# Side-chain swaps in a minibinder against a galectin-8-like protein

The target is a galectin-8-like protein from Batoidea.

Target sequence: MSLNPVVNCTVAVPFNRQFPDALKADSMLVFCGRIPEDSTFFVINLQDGKDPKNIPFHFGARFEGGQDKIVYSNQQGADWAAMSEVCCDFGKRGSEFKLAFFIWNNCYQVCVNGKHSLIYDRAADMKIDTINIYGQVQINSVKVYDLRCA

Starting binder sequence: MNEKEIENHLAFLMAFLGGDSFEVILPFDSDSPEFKKAIKEHSKKYKITPFKDGKNTVYRFELKK

The two are predicted to dock like this:
């Protein structure tokens, strides 16, 4: 078992960086940060390139109406898939939170503070090499782990 | 796959997701003897509850106190 991440990055939002060969099937992406008291949203995109034509996974956190939500989809060229939505508890504003994105062969899984939030189907051949983060969030670190049994 | 691979996977997730519980997809054949054996061994330490999210099974692990 390896505890050494293949990506270990201090982050300032907005963030848009390419990590060739690090964001593939059997990867876990860990985001640690804090959500400001007055935040209304933030976004994490898993992209094909820094100026992408394809966004294999779009993750949007929403903090309005007294209920935290995640909206999620993908974009291929100009076409967005139907937007999906799930209620999610990100915890108290201003406290540290941890997101885990799992990239599996046929799906993504998102966990918030260890709790399962969503599964989103993916095509195995969708290329991801870039992490993009924007909106009203403080993300302090991004770590990417290779989960393959080798 | 084998029980050691499954155990390494779980130990890794525990180290990084933290706390007394976590909820994950396990990318292993749930019908395999190796998977069933690993789940049985870990059930001594964790309460393990499977649940469905669409076609996928998610496993909730809660550390026994």
């Amino acid at each position: 078992m390896s505890l050494n991440p293949v990506v270990n990055c201090t982050v300032a939002v907005p963030f848009n960086r390419q990590f060739p060969d690090a964001l593939k099937a059997d990867s876990m992406l860990v985001f640690c940060g804090r959500i400001p008291e007055d935040s209304t949203f933030f976004v994490i995109n898993l992209q094909d390139g820094k100026d992408p034509k394809n966004i294999p996974f779009h993750f949007g956190a929403r903090f309005e109406g007294g209920q935290d939500k995640i909206v999620y989809s993908n974009q291929q060229g100009a076409d967005w898939a139907a937007m999906s939505e799930v209620c999610c508890d990100f915890g108290k504003r201003g406290s540290e939170f941890k997101l885990a994105f799992f990239i599996w062969n046929n799906c993504y899984q998102v966990c918030v503070n260890g709790k399962h939030s969503l599964i989103y189907d993916r095509a195995a051949d969708m290329k991801i090499d870039t992490i993009n983060i924007y909106g009203q969030v403080q993300i302090n670190s991004v770590k990417v782990y290779d989960l393959r049994c080798a | 796959m084998n029980e050691k691979e499954i155990e390494n996977h779980l130990a890794f997730l525990m180290a990084f997701l933290g706390g007394d519980s976590f909820e994950v997809i396990l990318p292993f054949d749930s019908d395999s003897p190796e998977f069933k054996k690993a789940i049985k061994e870990h059930s001594k330490k964790y309460k393990i509850t499977p649940f469905k999210d669409g076609k996928n099974t998610v496993y909730r692990f809660e550390l026994k106190k």

All structures and binding outcomes described here come from computation, and none has been measured.

## Round 1: K37R

Swapping K37 for arginine in the binder's second helix is predicted to be neutral. Neither side chain makes a lasting contact with the target, and the positive charge is preserved, so the interface has little to respond to. The starting sequence remains the working design.

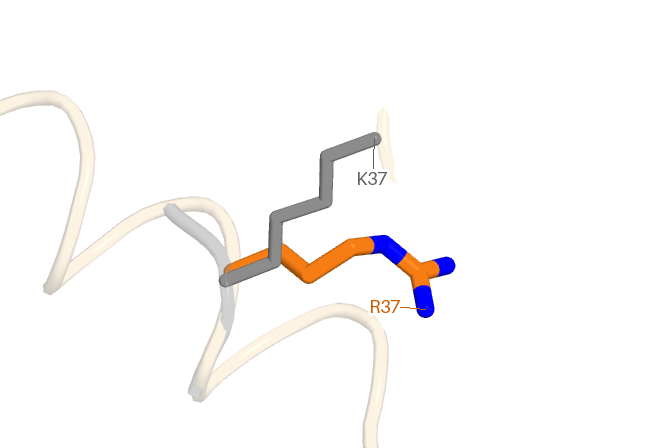
K37R, with the old side chain gray and the new one orange; target residues, blue in close-ups, are too distant to appear here. Throughout, dashed lines are the polar contacts of just the one model drawn; the discussion ignores those that don't recur across predictions.

## Round 2: D53K

With D53K, in the binder's second strand, computed binding goes down sharply. The aspartate hydrogen-bonds to target H116 and rests against target I119. The lysine variant cannot be placed reliably on the target, so its contacts are unknown, but a long, positive side chain is plausibly a poor substitute for a short hydrogen-bond acceptor. D53 stays.

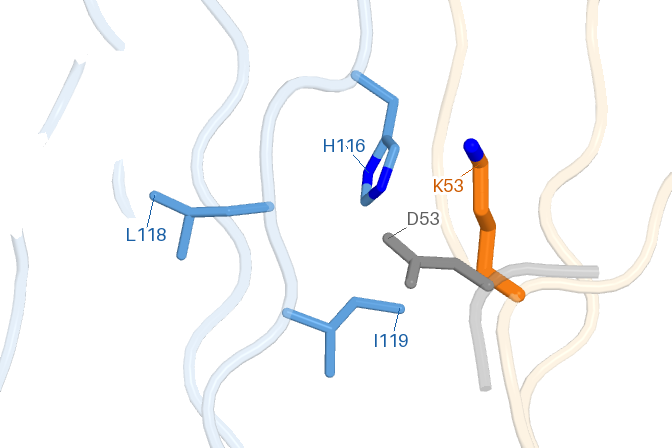
The D53K swap beside target H116, L118 and I119.

## Round 3: E23Q

E23Q, in the binder's first strand, is predicted to weaken binding. Like glutamate, glutamine hydrogen-bonds to the backbone of target G114 and H116 and lies against K115 and H116, but the bond from its own backbone to target Q109 is missing. The two side chains are similar in shape, which suggests that the negative charge matters, perhaps through attraction to target K115. The swap is dropped.

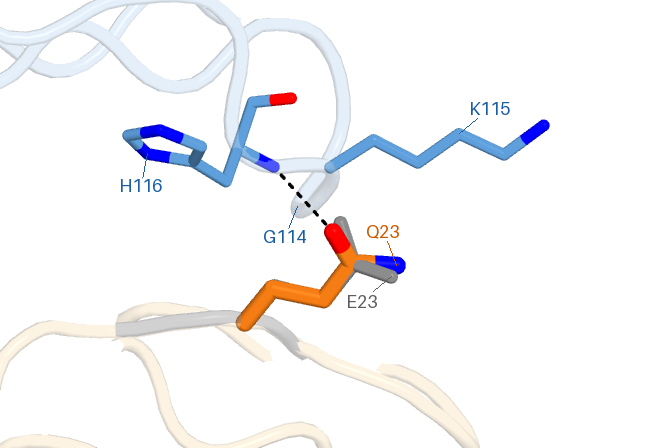
E23Q with target G114, K115 and H116.

## Round 4: F12Y

Computed binding is essentially unchanged by F12Y in the binder's first helix. Phenylalanine sits in a largely nonpolar patch formed by target M1, S2, L3, M28, Y145 and L147. Tyrosine keeps L3 and L147, reaches target A150 and hydrogen-bonds to the backbone of S2. The new interactions may offset the lost packing, and the working design keeps F12.

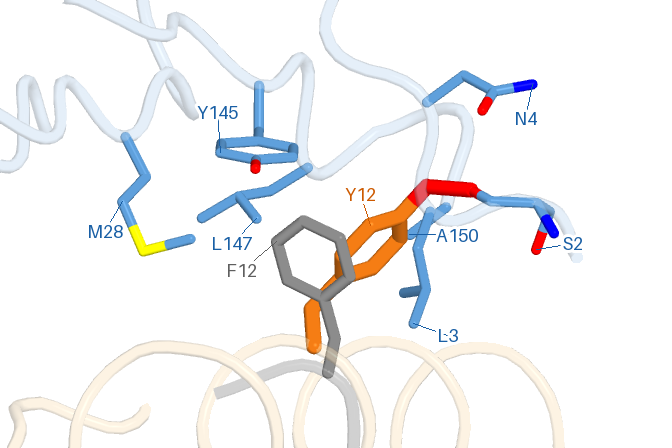
F12Y among target residues including S2, L3, M28, Y145, L147 and A150.

## Round 5: D53S

The second-strand swap D53S brings a predicted loss. Serine still hydrogen-bonds to target H116 and now lies against it, but no longer reaches target I119. A hydrogen bond alone therefore seems insufficient, with aspartate's extra reach or its charge also contributing. Serine is not kept.

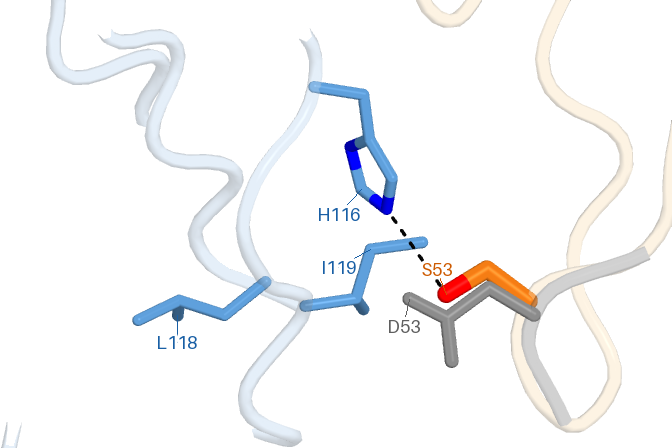
D53S next to target H116, L118 and I119.

## Round 6: F51Y

The modelled interface deteriorates with F51Y, also in the binder's second strand. Phenylalanine rests on target H116, whereas tyrosine only grazes it. Elsewhere, binder E23 loses its backbone hydrogen bond to target Q109, and binder V24 leaves target F102. The added hydroxyl may shift how the binder's strands sit on the target. F51 is retained.

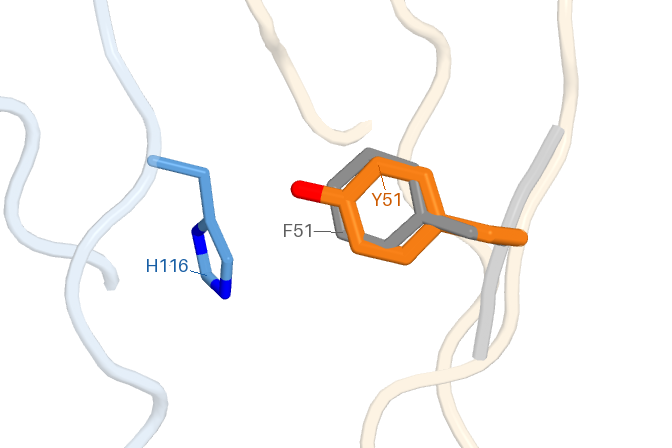
F51Y and target H116.

## Round 7: I25V

I25V, in the loop after the binder's first strand, is predicted to be deleterious. Valine preserves the backbone hydrogen bond to target Q109 and the packing against target Q109 and I119. Being a carbon shorter, however, it misses target W104, and binder V24 also loses touch with target F102. Reduced coverage of these aromatic rings is the likely cost, and isoleucine stays.

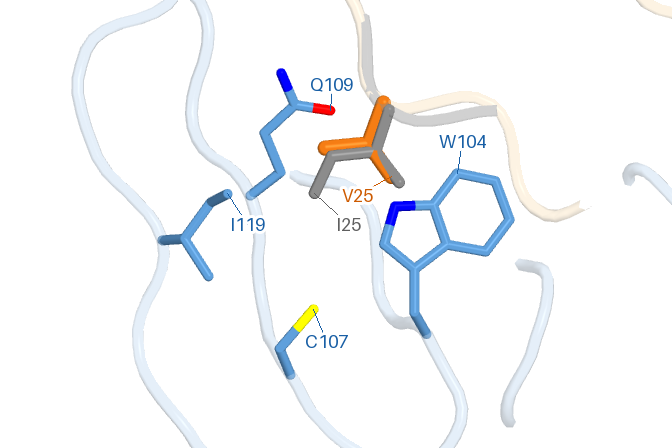
I25V with target W104, C107, Q109 and I119.

## Round 8: D53G

A large predicted loss follows D53G in the second strand. Glycine has no side chain to hydrogen-bond with target H116, and it makes only glancing contact with target I119. It fares worse than serine did, consistent with that bond being valuable, although glycine may also loosen the strand. The working design is still the starting sequence.

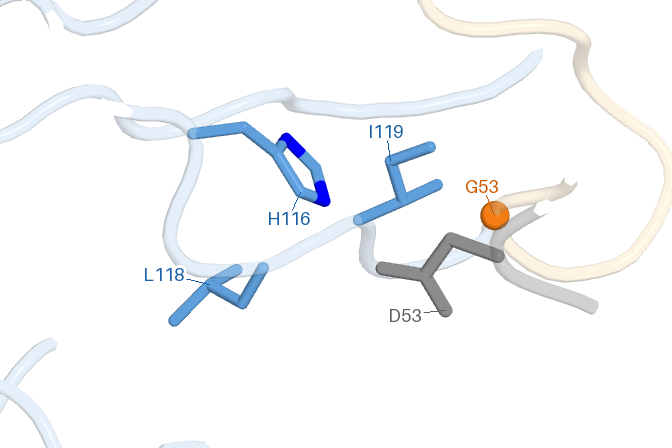
D53G near target H116, L118 and I119.

## Round 9: F16T

Computed binding goes up with F16T in the binder's first helix. Phenylalanine contacts target L3, M28 and Y145, while its backbone hydrogen-bonds to target K98. Threonine keeps all of these except L3, and binder H9 separately loses contact with target W104.

Since contacts are only lost, they do not explain the gain. One possibility is that a smaller side chain lets the helix settle more comfortably. F16T enters the working design.

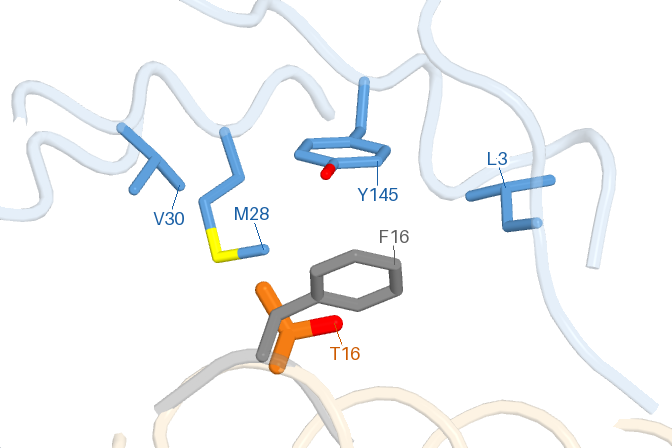
F16T facing target L3, M28, V30 and Y145.

## Round 10: I25V

Repeated in the design carrying T16, the loop swap I25V is predicted to be neutral. Here isoleucine and valine behave alike, touching target Q109 and I119 and forming the backbone hydrogen bond to Q109. Isoleucine does not engage target W104 in this model, which may be why shortening it no longer carries the cost seen in round 7. The same swap can thus fare differently in different backgrounds. I25 is kept.

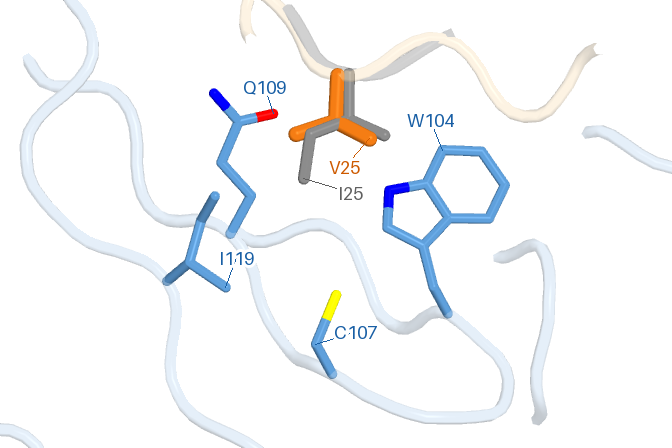
I25V alongside target W104, C107, Q109 and I119.

## Round 11: V58H

V58H, in the binder's third strand, is predicted to weaken binding greatly. Valine provides a compact nonpolar surface against target H116. No dependable bound arrangement emerges for the variant, so the cause is uncertain, but a larger, polar ring could crowd a residue already flanked by binder F51 and D53. The swap is discarded.

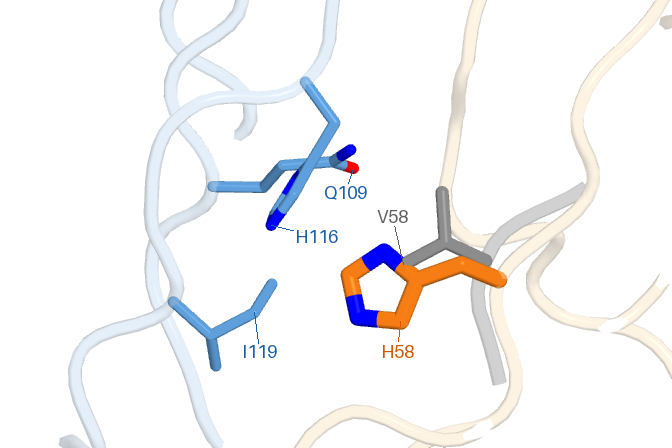
V58H with target Q109, H116 and I119.

## Round 12: D53K

In the T16 background, the second-strand swap D53K is predicted to be strongly deleterious. Lysine reaches target I119 but makes no hydrogen bond to target H116. Binder F51 also comes away from H116, and binder E23 loses its backbone bond to target Q109. Taken with the serine and glycine variants, this suggests that aspartate suits the site by combining hydrogen bonding with close packing. D53 remains.

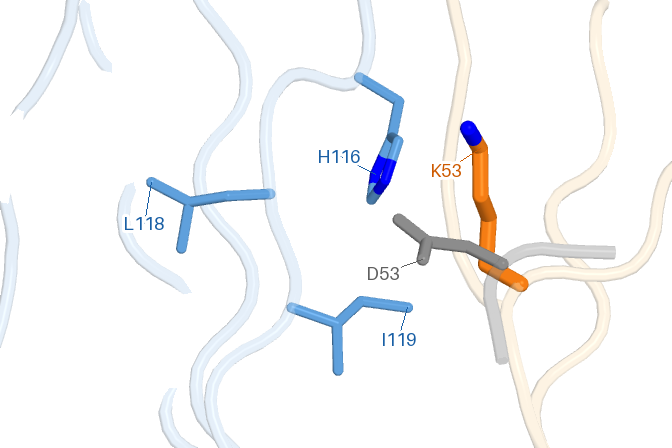
D53K shown with target H116, L118 and I119.

## Round 13: F51V

The modelled interface deteriorates severely when second-strand F51 becomes valine. The smaller side chain gives up target H116 and finds no other stable partner, and the backbone bond from binder E23 to target Q109 disappears. As tyrosine also falls short, the position appears to need both the reach of a ring and a nonpolar tip. Phenylalanine stays.

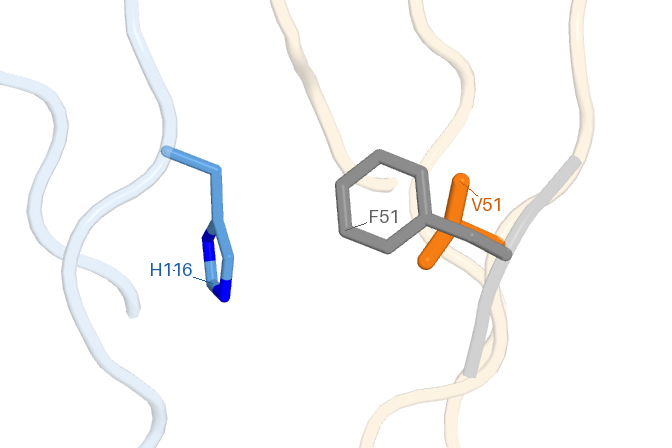
F51V beside target H116.

## Round 14: N8D

N8D, in the binder's first helix, leaves computed binding about level. Asparagine touches target A150, and aspartate touches target M1 instead. These residues are the ends of the target chain, and one peripheral contact may be worth about as much as the other. The working design keeps N8.

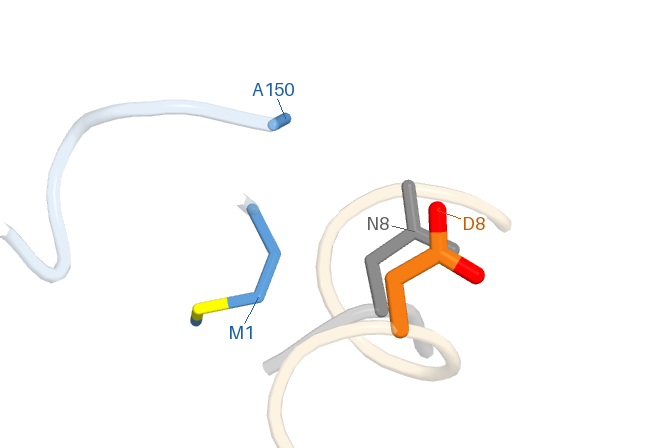
N8D with target M1 and A150.

## Round 15: E5K

E5K, near the start of the binder's first helix, is predicted to strengthen binding. Glutamate has no persistent target contact, and lysine merely brushes target R148, itself positively charged. The contacts do not account for the gain, which might reflect a change in overall charge or in interactions within the helix. K5 joins T16 in the working design.

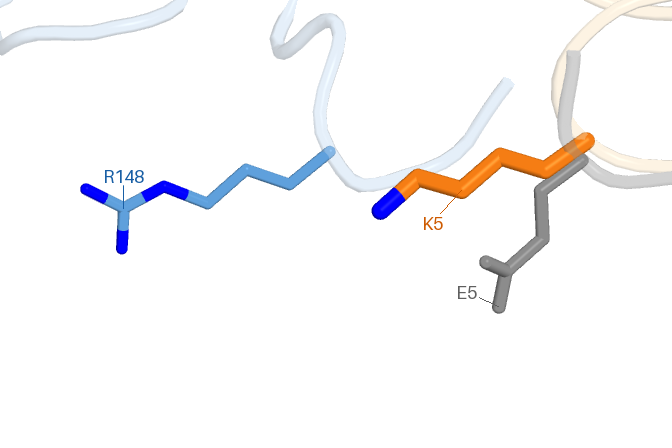
E5K and target R148.

## Round 16: A15V

The first-helix swap A15V yields neither a clear predicted gain nor a loss. Neither alanine nor valine stays in contact with the target, so the extra nonpolar bulk apparently goes unused. Alanine is retained.

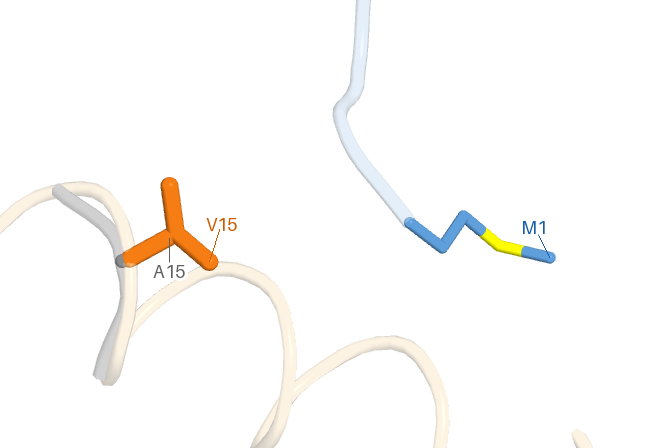
A15V near target M1.

## Round 17: V24E

Computed binding goes down steeply with V24E in the binder's first strand. Valine lies against target F102, and glutamate touches both F102 and target W104. Binder T16 picks up contact with target Y145, while binder N8 and F22 part from target A150 and G114, respectively. Holding a carboxylate against aromatic rings, partly stripped of water, probably costs more than the added contact returns. V24 stays.

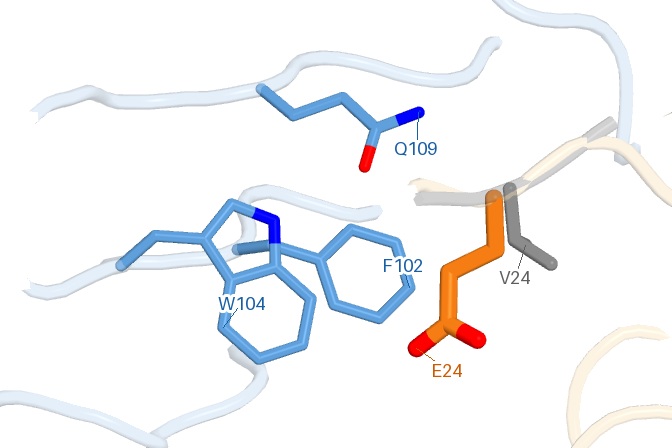
V24E facing target F102, W104 and Q109.

## Round 18: H9Q

H9Q, in the binder's first helix, produces a large predicted loss. Glutamine keeps histidine's contact with target L147 and even adds a hydrogen bond to its backbone. Farther away, however, binder L17 loses target M28 and binder F22 loses target G114. The new bond may draw the helix into a position that suits the rest of the interface less well. The swap is not carried forward.

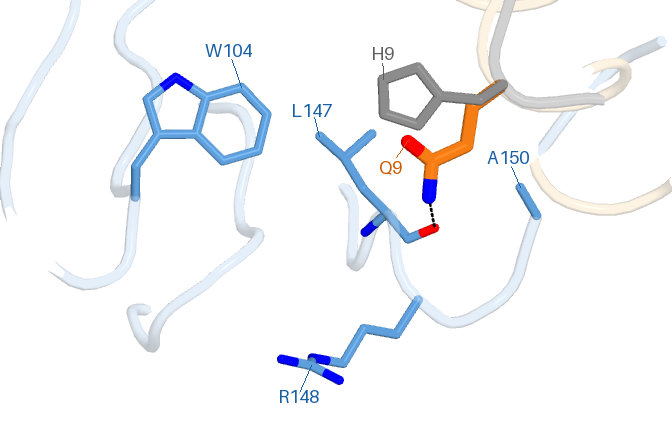
H9Q with target W104, L147, R148 and A150.

## The resulting design

The best design overall carries E5K and F16T. Its predicted binding is far better than that of the starting sequence, and its interface is modelled with confidence.

Final binder sequence: MNEKKIENHLAFLMATLGGDSFEVILPFDSDSPEFKKAIKEHSKKYKITPFKDGKNTVYRFELKK

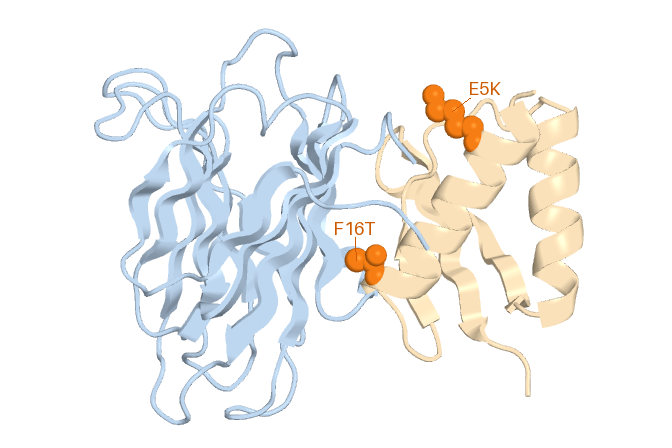
The whole final complex, with the target pale blue, the binder pale orange and the side chains changed by E5K and F16T as orange spheres.

## What the predictions favor

The predictions favor a closely fitted set of side chains around target H116 and I119. On the binder, this means phenylalanine at 51, a hydrogen-bonding aspartate at 53 and a compact nonpolar residue such as valine at 58. Every replacement tried at these positions lowers computed binding. Nearby, binder E23 and I25 supply backbone hydrogen bonds to target Q109, and E23 pairs with the backbone of target G114. Glutamate is preferred to glutamine at 23.

Target F102 and W104 appear to call for nonpolar cover, supplied in the final model by binder L13, V24, I25 and P27. A negative charge at 24 is strongly disfavored. Isoleucine is the safer choice at 25, since valine at best matches it.

Along the binder's first helix, either phenylalanine or tyrosine at 12 serves the patch around target L3 and L147, and histidine is much preferred to glutamine at 9. Threonine is favored over phenylalanine at 16, where only the backbone bond to target K98 persists in the final model. Lysine is favored over glutamate at 5, though the contacts explain neither preference. The swaps tried at binder positions 8, 15 and 37 make little difference.

The models argue chiefly against disturbing the fit around target H116, placing an acidic side chain on the target's aromatic surface, and accepting a new local contact at the expense of packing elsewhere.